The target is the UPF0102 protein TDSAC_0873 from Thermodesulfobium: MSNRDKGNIYESIACNYLIGNGYIVCDRNLSAGVGEIDILAKKDNILVLVEVKGKSSEKFGHPLEFITKNKLLRIKKAYNLLLSQGILPEHEIVRVDLIYFKANSEYVHIIGDDWIL

The starting binder is a nanobody: QVKLQESGGGLVQPGGSLRLSCASSVPVSTLYAMGWYRQAPGKQRELVAGIFDTGKLNYADSVKGRFTISRDDAKNTVFLQMNSLTTEDTAVYYCNANLKVGRVINVYWGQGTQVTVSS

The site spans a helical stretch of the target, including N16, Y17, I19, G20 and N21, and a strand from Y107 to I110 that leads into the loop I111 to D113. The binder's framework and CDR2 meet the helix, while its CDR3 reaches the helix and also pairs with the backbone of the strand and loop. Numbering is sequential along each chain and follows no antibody scheme. All complexes here are models, so the binding outcomes drawn from them are predictions rather than measurements. Each step alters the baseline, the best design so far.

## Step 1: Positions 100 and 107

Changing K to Y at position 100 and V to D at position 107 is expected to give a much weaker binder. Binder K100 only grazes target I111, but binder V107 rests against target Y17 and Y107. The variant has no reliable pose. Burying a charge between aromatic rings is a plausible cause, although the two substitutions are not separated.

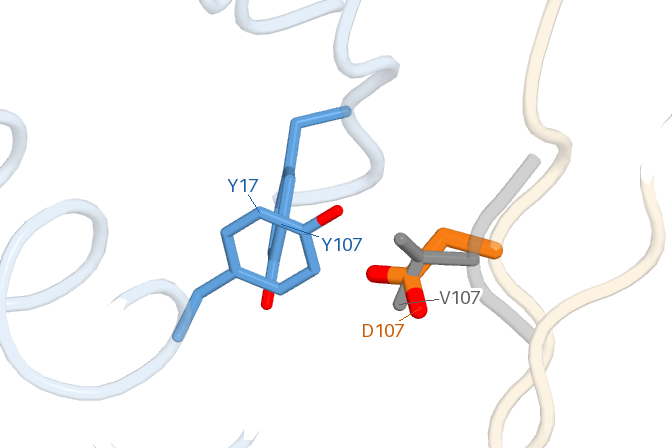
V to D at position 107, overlaid on the baseline pose, with the old side chain gray, the new one orange and target Y17 and Y107 blue. These views use one predicted model apiece and draw its polar contacts as dashes; only those that persist from model to model count as bonds in the text.

## Step 2: Position 98

With N to R at position 98, a much weaker binder is expected. Binder N98 hydrogen bonds to target N21, whereas the arginine variant cannot be placed with confidence. A long, charged side chain probably fits poorly against this part of the helix.

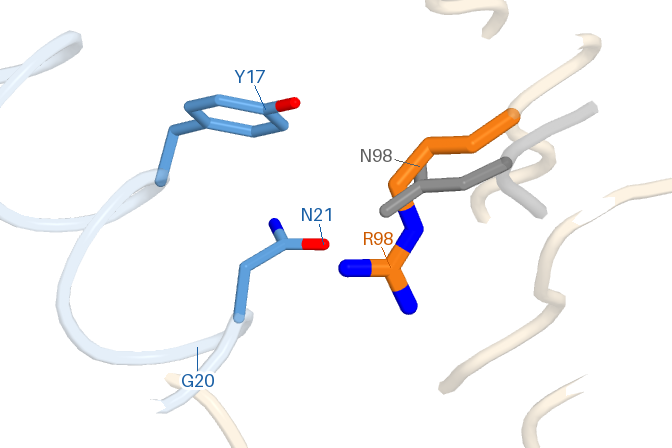
N to R at position 98, near target Y17, G20 and N21.

## Step 3: Positions 105 and 106

The pair I to T at position 105 and N to Q at position 106 is expected to make a weaker binder. Binder I105 pairs its backbone with target H109 and packs against H109 and I111, while binder N106 just brushes target V108. The new pose is uncertain. Threonine keeps isoleucine's branching but offers less nonpolar surface, which may contribute.

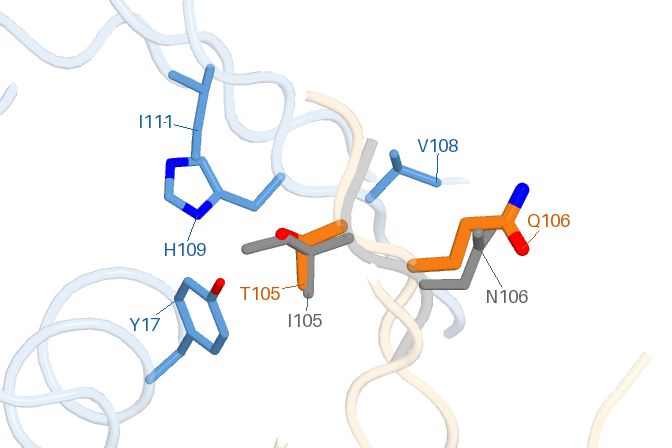
I to T at position 105 and N to Q at position 106, with target Y17, V108, H109 and I111.

## Step 4: Position 34

After M to V at position 34, in CDR1, the design is expected to be a stronger binder, and it becomes the baseline. Neither residue keeps contact with the target. Elsewhere, binder Q44 gains a hydrogen bond to target N16, and binder W109 loses its packing on target Y107. These contacts do not clearly explain the gain, which may be indirect.

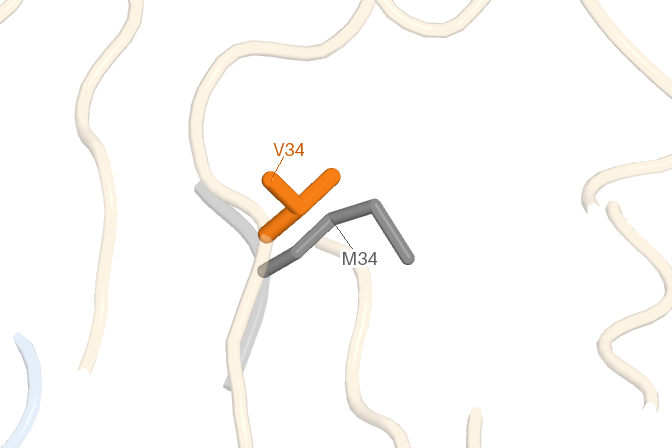
M to V at position 34, with no target residue close enough to show.

## Step 5: Positions 33 and 52

A much weaker binder is expected from A to D at position 33 together with F to W at position 52. Binder A33, in CDR1, lightly touches target N21, and binder F52, in CDR2, packs against it. No dependable pose emerges for the variant. Either the new charge or the larger ring could disturb the fit around N21.

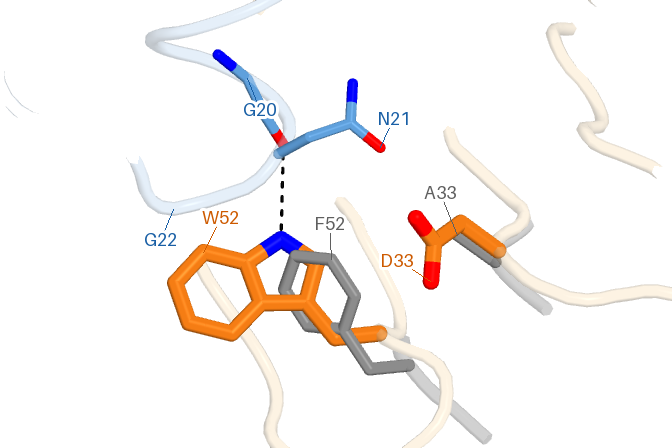
A to D at position 33 and F to W at position 52, beside target G20, N21 and G22.

## Step 6: Positions 52 and 104

The variant with F to R at position 52 and V to H at position 104 is expected to be a much weaker binder. In the baseline, binder F52 lies against target N21 and binder V104 against target I110. Both nonpolar side chains give way to polar ones, and without a trustworthy pose neither can be singled out.

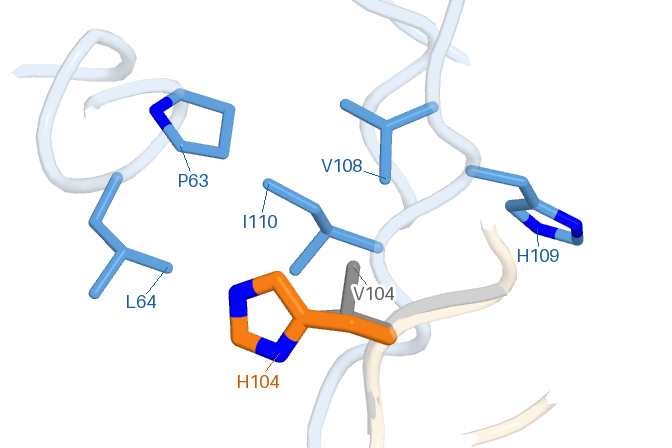
V to H at position 104, among target P63, L64, V108, H109 and I110.

## Step 7: Position 98

Changing N to Q at position 98 is expected to yield a stronger binder, and Q98 joins V34 in the baseline. The hydrogen bond to target N21 gives way to light contact with target Y17 and N21. Binder W109 regains its packing on target Y107, while binder Q44 loses its bond to target N16 and binder I105 its packing on target H109. A neutral amide seems to suit this position, but the contacts leave the advantage of the longer one unexplained.

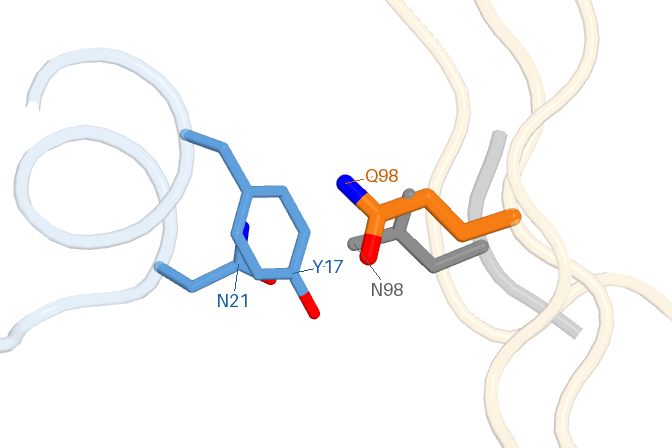
N to Q at position 98, next to target Y17 and N21.

## Step 8: Position 105

With I to Y at position 105, the design is expected to be a much weaker binder. Binder I105 holds a backbone hydrogen bond with target H109 and packs against target I111, whereas the variant finds no convincing pose. The ring may be too bulky to let the backbones pair.

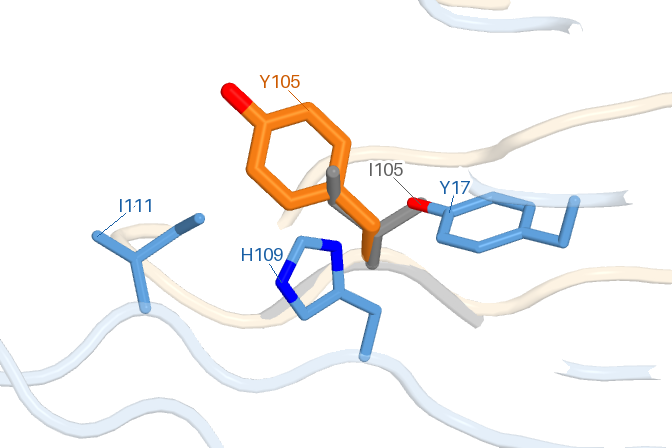
I to Y at position 105, near target Y17, H109 and I111.

## Step 9: Position 58

The substitution N to S at position 58 is expected to leave binding about the same, so the baseline keeps N58. This CDR2 residue hydrogen bonds to the backbone of target G20, while the shorter serine makes no lasting contact. That bond apparently contributes little.

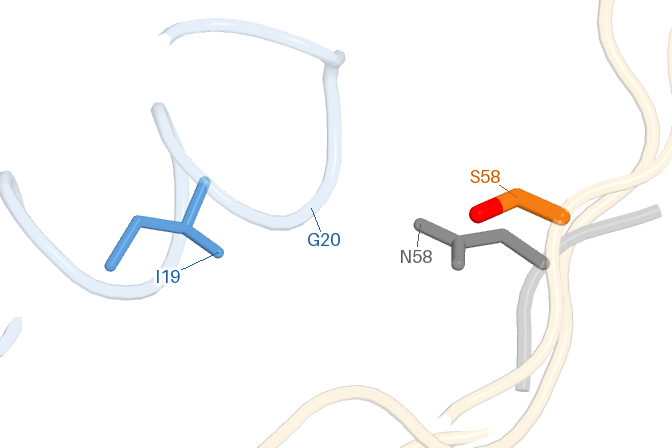
N to S at position 58, beside target I19 and G20.

## Step 10: Position 105

A weaker binder is expected from I to L at position 105. Leucine keeps the backbone bond to target H109 and the packing on I111, and adds packing on H109. Binder V104 also gains contact with target V108, so lost contacts cannot explain the result. Isoleucine branches at its beta carbon, which favors an extended backbone, and leucine may support that shape less well.

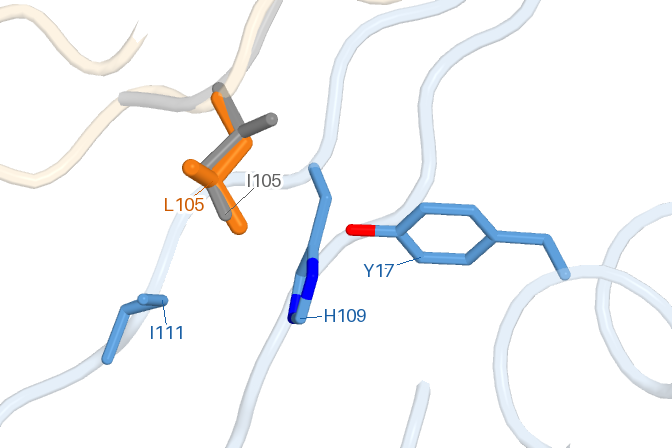
I to L at position 105, with target Y17, H109 and I111.

## Step 11: Positions 52 and 105

Combining F to V at position 52 with I to G at position 105 is expected to produce a much weaker binder. The side chain against target N21 shrinks, the one against target I111 disappears, and no reliable pose remains. Glycine may also loosen the CDR3 strand, though either substitution could be responsible.

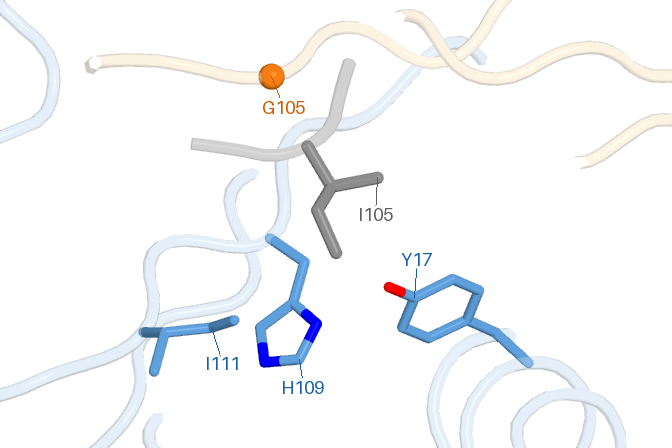
I to G at position 105, overlaid on the baseline pose near target Y17, H109 and I111.

## Step 12: Positions 52 and 100

With F to M at position 52 and K to N at position 100, a much weaker binder is expected. Where binder F52 packs against target N21, methionine only skims G20 and N21. Binder position 100 loses its faint contact with target I111. Looser packing on the helix is one possible cause, and the lost charge is another.

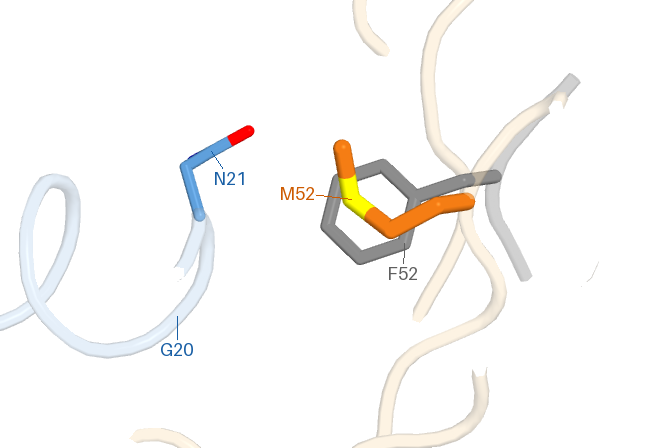
F to M at position 52, beside target G20 and N21.

## Step 13: Positions 98 and 105

The design carrying Q to R at position 98 and I to S at position 105 is expected to be a much weaker binder. Binder Q98 grazes target Y17 and N21, and binder I105 engages target H109 and I111, but the variant cannot be placed reliably. Arginine fares badly alone in step 2, and small, polar serine probably replaces little of isoleucine's packing.

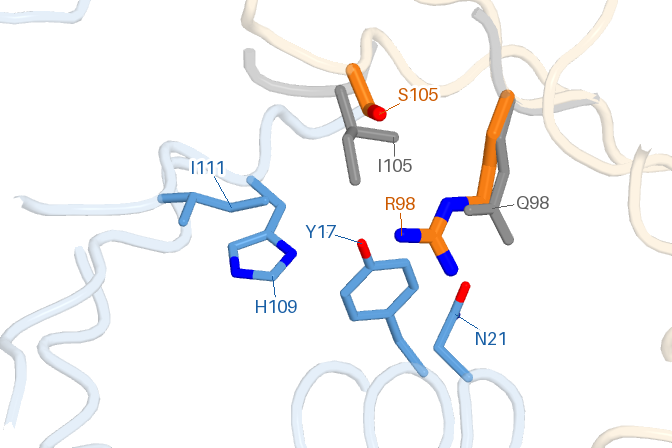
Q to R at position 98 and I to S at position 105, overlaid on the baseline pose with target Y17, N21, H109 and I111.

## Step 14: Positions 52 and 107

Together, F to L at position 52 and V to I at position 107 are expected to make a much stronger binder, and both enter the baseline. Binder L52 preserves the packing on target N21. Binder I107 still lies against target Y17 and Y107 and now reaches V108, although valine's backbone bond with target Y107 is no longer seen.

Elsewhere, binder D53 gains a salt bridge to target K43, binder N58 bonds to the backbone of target I19, and binder I105 packs on target H109 again, while binder W109 leaves target Y107. The reshaped nonpolar side chains may seat the whole binder better, but neither can take sole credit.

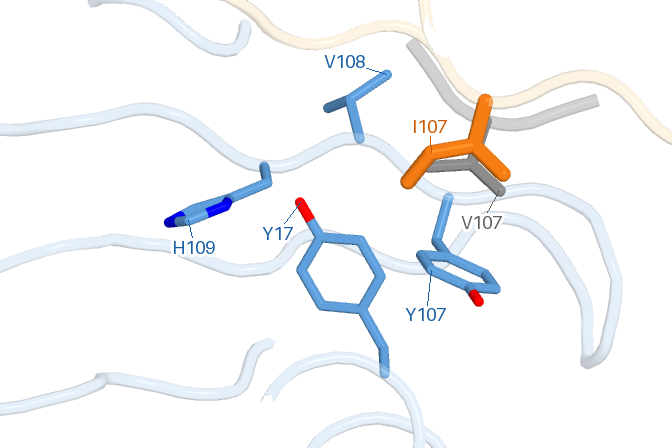
V to I at position 107, among target Y17, Y107, V108 and H109.

## Step 15: Position 105

Changing I to Q at position 105 is expected to give a much weaker binder. Isoleucine packs against target H109 and I111, while the glutamine variant has no dependable pose. Glutamine is polar and lacks beta branching, so both packing and backbone pairing may suffer.

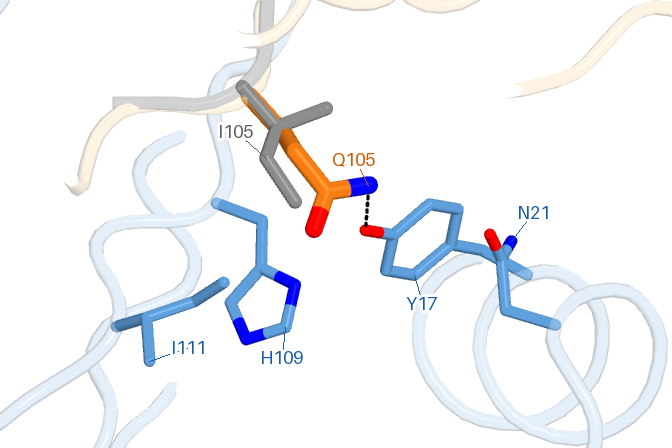
I to Q at position 105, near target Y17, N21, H109 and I111.

## Step 16: Position 105

After I to V at position 105, the binder is expected to be about equally strong, and the baseline keeps I105. Valine retains the backbone bond with target H109 and the packing on I111, giving up only the packing on H109. A nonpolar, beta-branched side chain appears to be what matters.

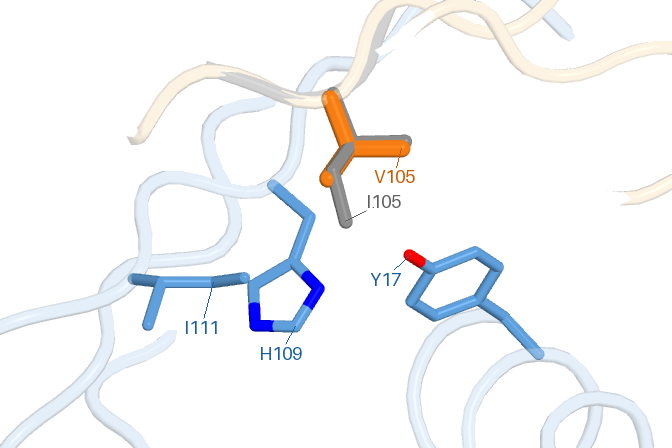
I to V at position 105, with target Y17, H109 and I111.

## Step 17: Position 103

With R to F at position 103, the design is expected to be a much weaker binder. Binder R103 pairs its backbone with target I111, packs on I111 and D113, hydrogen bonds to the backbone of G112 and forms a salt bridge with D113. Phenylalanine's side chain can supply neither of the last two interactions, which may be why no credible pose is found.

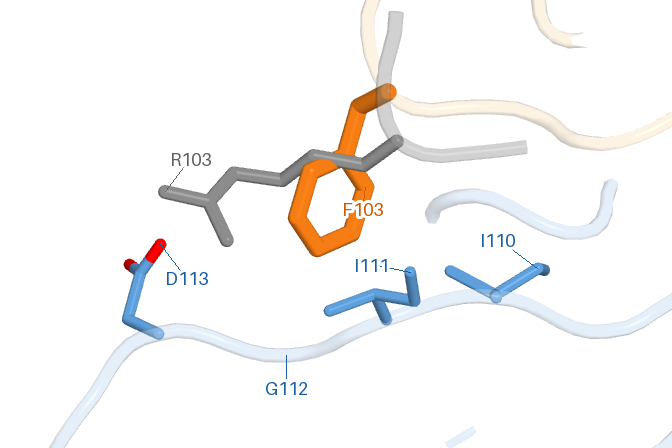
R to F at position 103, overlaid on the baseline pose beside target I110, I111, G112 and D113.

## The resulting design

The best design comes from step 14 and is expected to be a much stronger binder than the starting nanobody. It carries M to V at position 34, F to L at position 52, N to Q at position 98 and V to I at position 107. In its confidently modelled interface, binder Q98 hydrogen bonds to target N21, and binder W109 contacts target S105.

Its sequence is: QVKLQESGGGLVQPGGSLRLSCASSVPVSTLYAVGWYRQAPGKQRELVAGILDTGKLNYADSVKGRFTISRDDAKNTVFLQMNSLTTEDTAVYYCNAQLKVGRVINIYWGQGTQVTVSS

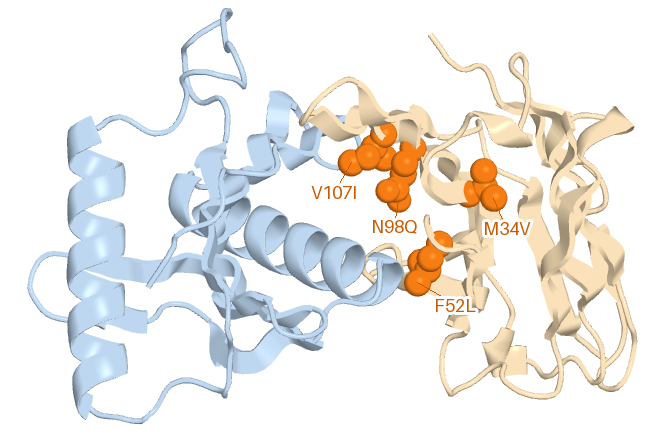
The final complex, with the target pale blue, the binder pale orange and the side chains that differ from the start as orange spheres.

Against this target, the predictions favor a CDR3 that runs along the strand, with arginine at binder position 103 facing target D113, isoleucine or valine at 105 against target I111, and a nonpolar residue at 107 against target Y17 and Y107. Near target N21, they favor a neutral amide at binder position 98, preferably glutamine, and leucine at 52, which is tested only alongside isoleucine at 107. Valine at 34 helps without steady target contact, while 58 tolerates serine.

The predictions argue against arginine at 98, phenylalanine at 103, and tyrosine, glutamine or, less severely, leucine at 105. Paired substitutions also suggest, with less certainty, avoiding charge at 52 and 107 and very small residues at 105.